# Fitting a minibinder to a bacterial transcriptional regulator

The site on this bacterial transcriptional regulator mixes greasy side chains with charged and polar ones, spread over helices and loops. A binder must cover such a surface without stranding polar groups that water would otherwise satisfy. Here an 83-residue minibinder was edited, and each candidate was compared with the current lead, the best design up to that point. All structures, and all verdicts on binding, were computed rather than measured.

Target sequence: MTSDTLRVIGEELFGPWGWQTKLAKALRVDGSTVRRWISGATAIPGPAEVALELLLLSHQTHANSQSQSTKTLRRKKVHLN

Starting binder: SKASSAAAETIAELRKDLKNAKNLLKFVKDKAKALLALLGKDDKKLMKKADKLEKRVEKAAKETEKELRKALKAAAKAKKKSS

The predicted pose of the binder on its target:
Amino acid sequence: MTSDTLRVIGEELFGPWGWQTKLAKALRVDGSTVRRWISGATAIPGPAEVALELLLLSHQTHANSQSQSTKTLRRKKVHLN
Amino acid sequence: SKASSAAAETIAELRKDLKNAKNLLKFVKDKAKALLALLGKDDKKLMKKADKLEKRVEKAAKETEKELRKALKAAAKAKKKSS
């Protein structure tokens, strides 16, 4: 995984503002560790790559759940009609 | 001396790396279990994706444990030589 890919994923998960700090908190690592991954000072470890993929999957699953909740509310509204 | 100071910095960095690796391993295992529980048996596509991730997590966990053992051995050797 490259630093560019890490930045794309981090901004997707947490937005463009403060995502490095938010990601560090989510992974329970120091903010300096995430900054080192971004700068290329240290390689991104395999477990961190898997953690990022799991965060992305969880993010997509949450978005799908919100869509389903909206669909359920829509069905209730129709019945009340 | 300079060599003693460099060894102390190396040991400190290795301890930080070990703490981070342990946290990442726990996060990955806990998150994979939570996703499998959330997916349930209702979505076969998501079940297959979660199974692939679990296998990758297990592989990554074994590789990280091997690196932790190497780092601990290196730190122990550096300490013995420094003392």

## Candidate 1

After E to M at position 13, F to G at 27 and V to M at 57, predicted binding deteriorated. Neither the starting binder nor this variant could be placed reliably on the target, so contacts could not explain the decline. The starting binder remained the lead.

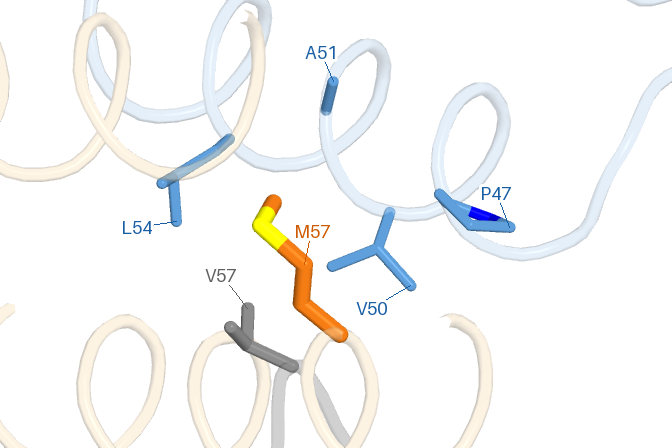
V to M at binder position 57 near target P47, V50, A51 and L54, with the old side chain gray, the new one orange and target residues blue. Throughout, dashed lines are the polar contacts of just the one model drawn; the discussion ignores those that don't recur across predictions.

## Candidate 2

With A to N at position 3, L to I at 24 and K to A at 77, the modelled complex seemed more tightly bound. A credible pose emerged, with binder I24, in the first helix, resting against target L27, V29, P47 and A48. Isoleucine branches close to the backbone and may have suited this nonpolar patch. The other edited residues made no lasting contact, though their influence could not be excluded. All three edits were kept.

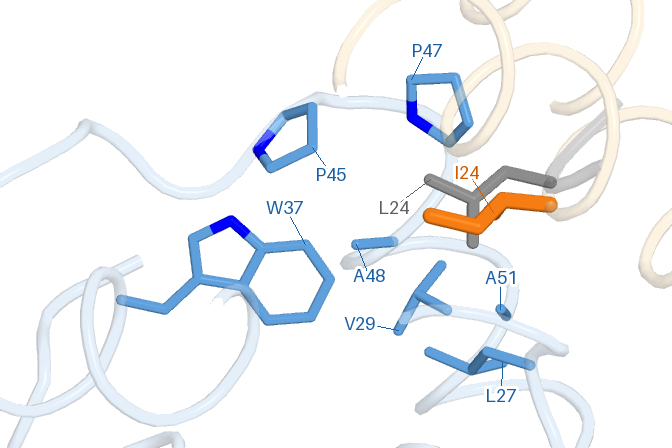
L to I at binder position 24, among target L27, V29, W37, P47 and A48.

## Candidate 3

E to L at position 9 and N to G at 20 raised the expected affinity greatly. In the binder's opening loop, L9 settled against target T42, which the glutamate had not engaged. Binder G20 only brushed target V29, where the asparagine had packed. Meanwhile binder E13 met target R36, and binder D17 hydrogen-bonded to target T33. Removing a side chain may have let the helix seat better, but the two edits shared the credit and entered the lead together.

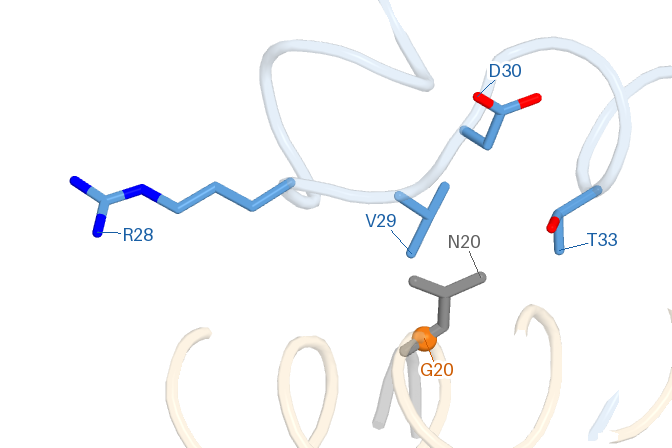
N to G at binder position 20, near target R28, V29, D30 and T33.

## Candidate 4

The predicted grip of the variant with E to R at position 13, I to V at 24 and A to P at 60 loosened sharply. Binder E13's salt bridge to target R36 became a close encounter between positive charges. The smaller valine retained target L27 and P47 but lost V29, W37 and A48. Proline, which tends to disrupt helices, hardly reached target P47, where the second helix's alanine had packed. Binder L9 also left target T42. Any of the edits could have hurt, and none was kept.

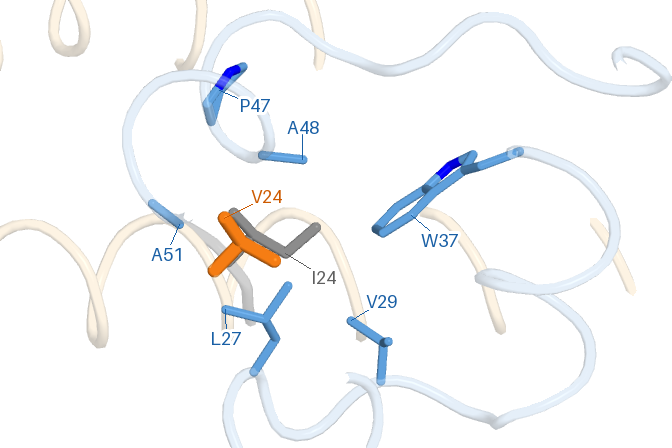
I to V at binder position 24, with target L27, V29, W37, P47 and A48.

## Candidate 5

After L to E at position 38, computed binding remained comparable. The leucine had no stable target contact, and the glutamate merely grazed target H62. This first-helix position apparently lay peripheral enough to tolerate a charge. The lead was unchanged.

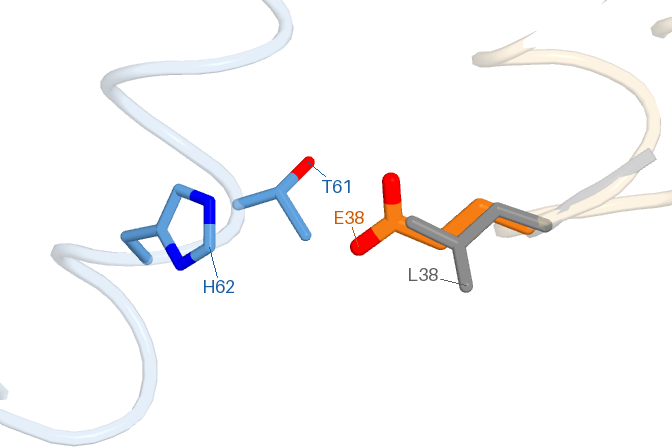
L to E at binder position 38, beside target T61 and H62.

## Candidate 6

With L to Y at position 9, E to R at 13 and L to I at 53, the modelled complex seemed far more loosely bound. Tyrosine failed to hold target T42, and arginine forfeited the salt bridge to target R36. In the second helix, isoleucine kept target V50 but lost L54. Binder D17's hydrogen bond to target T33 vanished too. The damage was spread across the interface, and the candidate was dropped.

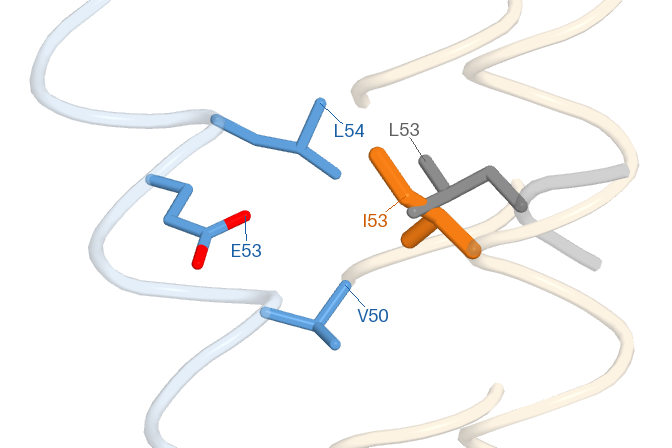
L to I at binder position 53, near target V50, E53 and L54.

## Candidate 7

Given L to Y at position 9, K to F at 16 and L to I at 39, expected affinity fell steeply. No reliable pose remained. In the current lead, binder K16 paired with target D30, a salt bridge phenylalanine cannot make, while binder L9 lay against target T42 and binder L39 skimmed target T61. Losing the charge was one plausible cause. The edits were discarded.

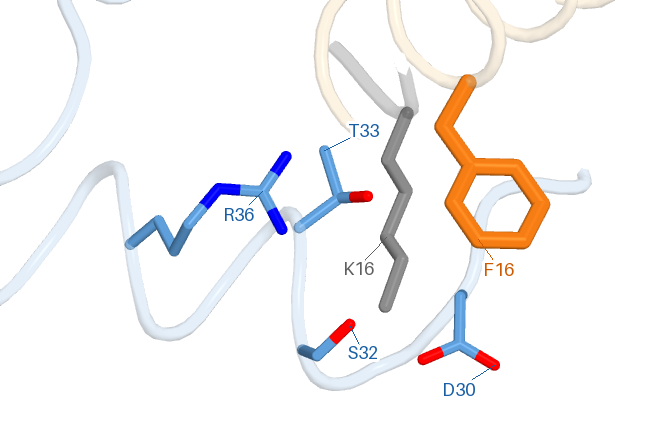
K to F at binder position 16, near target D30, S32, T33 and R36.

## Candidate 8

With F to M at position 27 and K to L at 31, the predicted grip neither tightened nor loosened. Flexible methionine kept the ring's contacts with target A26, L27, A51 and L55 and added R28. Leucine retained the lysine's contact with target L54 and added L55. Binder D30 also paired with target R28, and binder R56 met target V50. These extra contacts brought no net gain, so the lead stood.

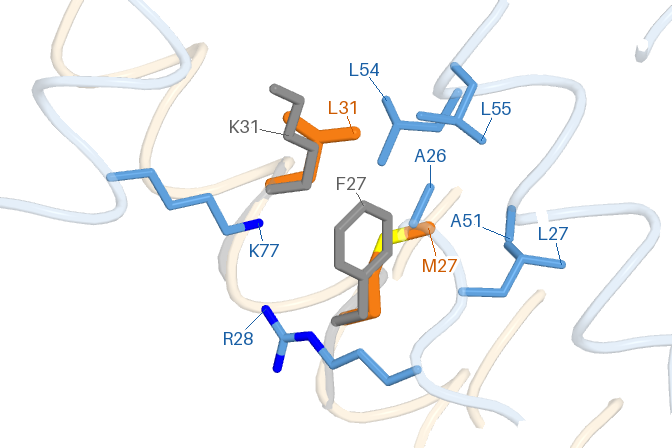
F to M at binder position 27 and K to L at 31 near target L27, R28, L54 and L55, with the old binder laid onto the new pose.

## Candidate 9

After G to K at position 20, L to Y at 53 and A to L at 61, predicted binding deteriorated badly. The pose became uncertain. Each edit enlarged a residue facing the target: position 20 by target V29, 53 against V50 and L54, and 61 by P47. Crowding was a reasonable but untested explanation. Nothing was carried forward.

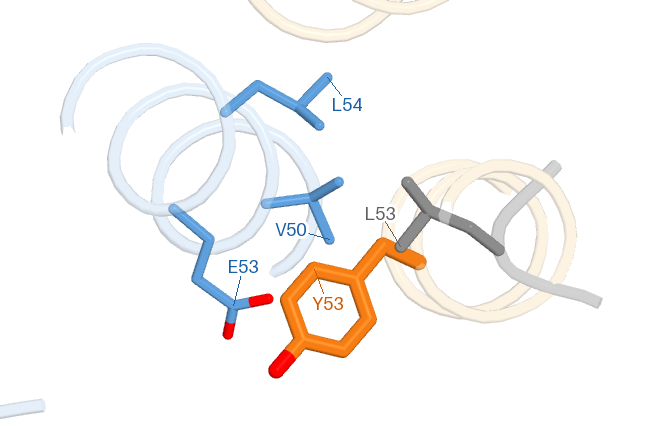
L to Y at binder position 53 near target V50, E53 and L54, with the variant laid onto the earlier design's pose.

## Candidate 10

With A to L at position 6, the modelled complex seemed more tightly bound. This loop residue merely traded a glancing touch on target A41 for one on T42, so the contacts did little to explain the gain. As the sole edit, it earned the credit and joined the lead.

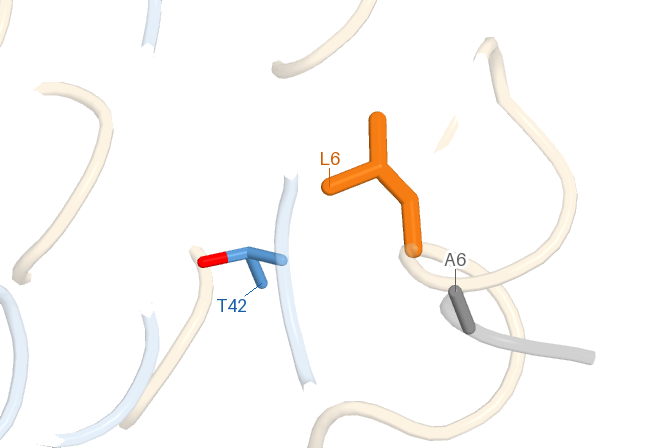
A to L at binder position 6 beside target T42, with the old binder laid onto the new pose.

## Candidate 11

F to M at position 27, A to S at 32 and S to Q at 83 increased the expected affinity. Methionine kept target L27 and A51 and exchanged A26 and L55 for R28. Serine, like alanine, just brushed target L54, and the terminal position 83 stayed unengaged.

Binder K16 gained a hydrogen bond to target S32, binder D30 a salt bridge to target R28, and binder R56 contact with target V50. Binder I24, V28 and K31 lost target W37, V50 and S58, respectively. Methionine had brought no net gain in candidate 8, so it could not be credited alone. All three edits were kept.

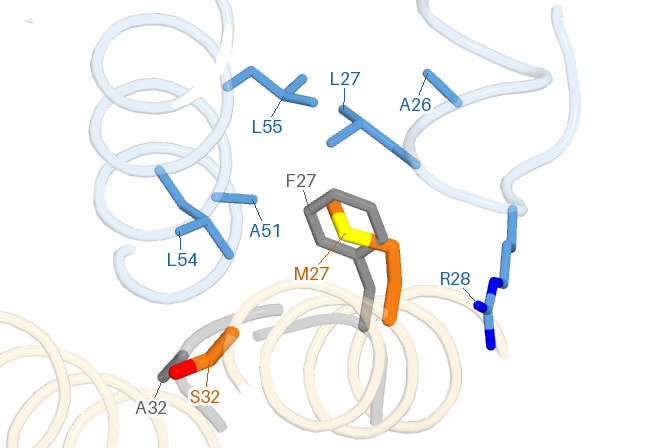
F to M at binder position 27 and A to S at 32, near target L27, R28, A51 and L54.

## Candidate 12

The computed grip of the variant with A to E at position 7, K to D at 26 and D to E at 30 held about steady. Position 7 stayed clear of the target, and position 26 only skimmed target R28 with either charge. Binder E30 preserved the salt bridge to that arginine, and binder I24 picked up target L27. The lead was retained.

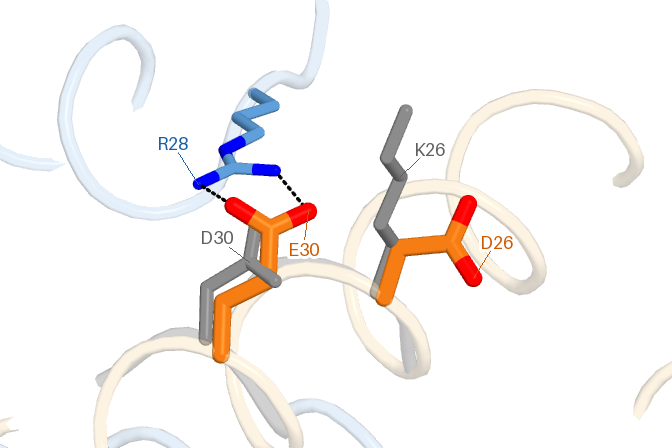
D to E at binder position 30 and K to D at 26, beside target R28.

## Candidate 13

After D to E at position 30, K to L at 31 and K to R at 49, predicted binding remained comparable. The bridge to target R28 survived, and position 49 made no lasting contact. Leucine again added target L55 to L54, while binder K16 lost its hydrogen bond to target S32. Lysine's hydrocarbon stem may already have covered target L54 adequately. The edits were not adopted.

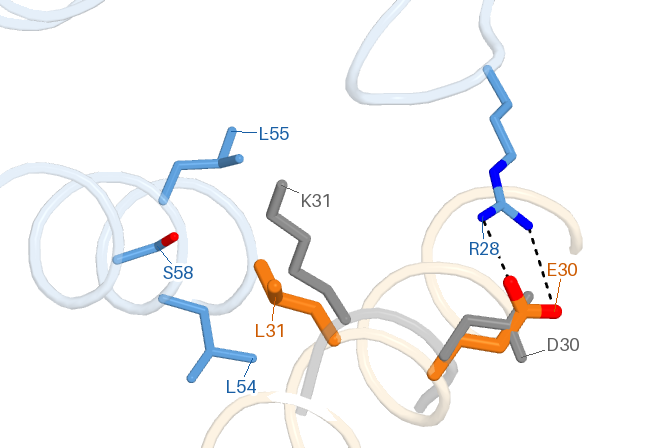
K to L at binder position 31 and D to E at 30, near target R28, L54, L55 and S58.

## Candidate 14

With D to E at position 30 and K to R at 49, the modelled complex seemed just as tightly bound. The second helix's arginine now reached target L57, and binder I24 met target L27, without evident benefit. Glutamate again paired with target R28, suggesting that either acid would serve. The lead did not change.

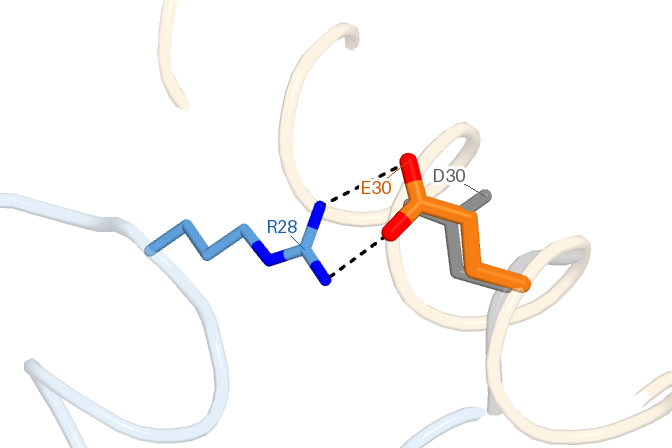
D to E at binder position 30, facing target R28.

## Candidate 15

Given L to T at position 9, N to Q at 23 and I to V at 24, expected affinity dropped sharply. No dependable pose was found. In the current lead, binder L9 packed against target T42, binder N23 hydrogen-bonded to the backbone of target R28, and binder I24 covered target V29, P47 and A48. Longer glutamine might have misplaced that bond, and the smaller residues might have left gaps. All were rejected.

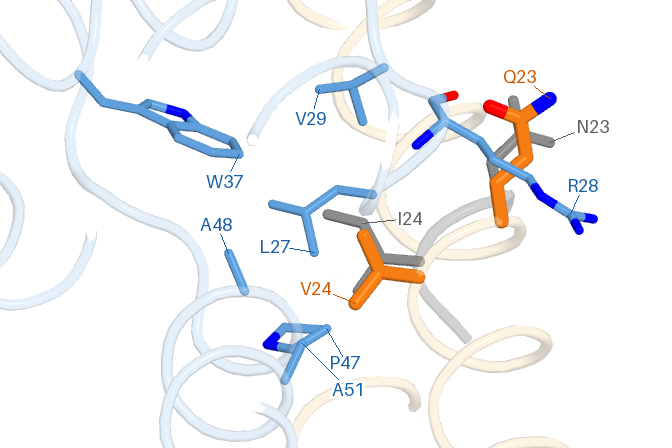
I to V at binder position 24 and N to Q at 23, near target R28, V29, P47 and A48.

## Candidate 16

With L to H at position 9, K to T at 16 and D to Y at 30, the predicted grip loosened greatly. Histidine let go of target T42. Short, uncharged threonine lost the salt bridge to target D30 and the hydrogen bond to target S32, and tyrosine abandoned target R28. New packing on target P47 and L54 came with losses by binder M27 and T64. Removing both salt bridges probably contributed, and the lead stayed.

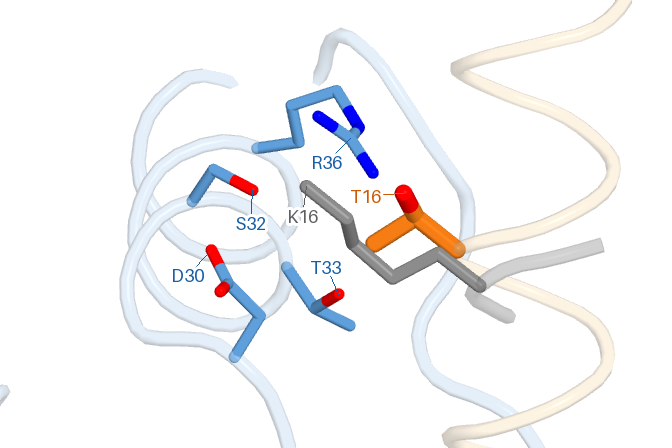
K to T at binder position 16, near target D30, S32, T33 and R36.

## Candidate 17

After L to M at position 9, L to F at 38 and A to L at 60, predicted binding deteriorated. Methionine kept target T42, and leucine kept the alanine's contacts with target G46 and P47. Phenylalanine newly reached target T61, H62 and S65, and binder A61 packed against target P47. The contacts did not explain the decline, a reminder that touching more need not mean fitting better. The candidate was set aside.

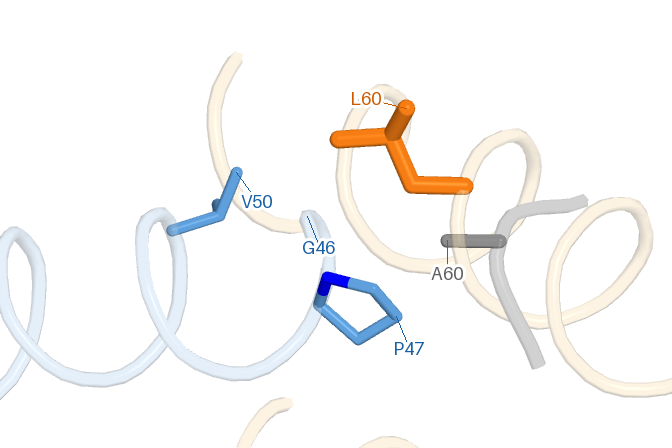
A to L at binder position 60, near target G46, P47 and V50.

## The resulting design

Candidate 11 was the best overall, combining the edits of candidates 2, 3, 10 and 11. It had a confident modelled interface and far better predicted binding than the start.

Final binder: SKNSSLAALTIAELRKDLKGAKNILKMVKDKSKALLALLGKDDKKLMKKADKLEKRVEKAAKETEKELRKALKAAAAAKKKSQ

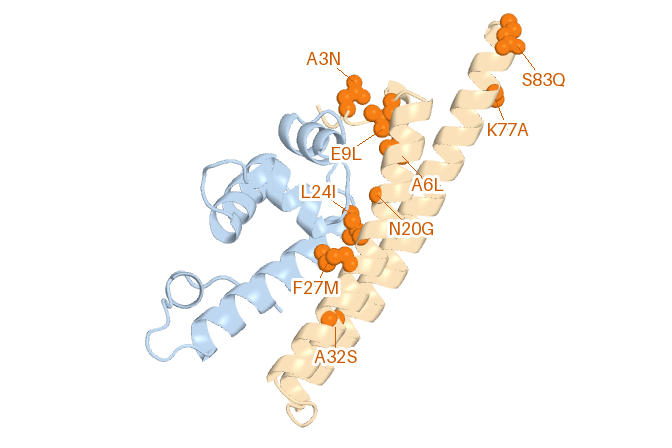
The final complex, with the target pale blue, the binder pale orange and side chains that differ from the start as orange spheres.

## What this target wants

The predictions favored a nonpolar core: binder I24 on target V29, P47 and A48, and binder M27 on target L27 and A51. Binder V28, L35, L39, L53, V57 and A60 extended it along the target surface from G46 to T61. In the binder's opening loop, leucine was favored at 6 and at 9, beside target T42.

Around that core, they favored complementary charges: binder E13 and D17 for target R36, binder K16 for target D30, either acid at binder position 30 for target R28, and binder R56 for target E53. Binder N23 supplied a hydrogen bond to the target backbone.

The predictions argued against replacing binder L9, placing arginine at 13, removing the charge at 16 or 30, shrinking I24, or enlarging G20 or A60. These warnings came from combined edits, so each remains an inference. Extra contacts at binder positions 31, 38 and 49 brought no predicted advantage.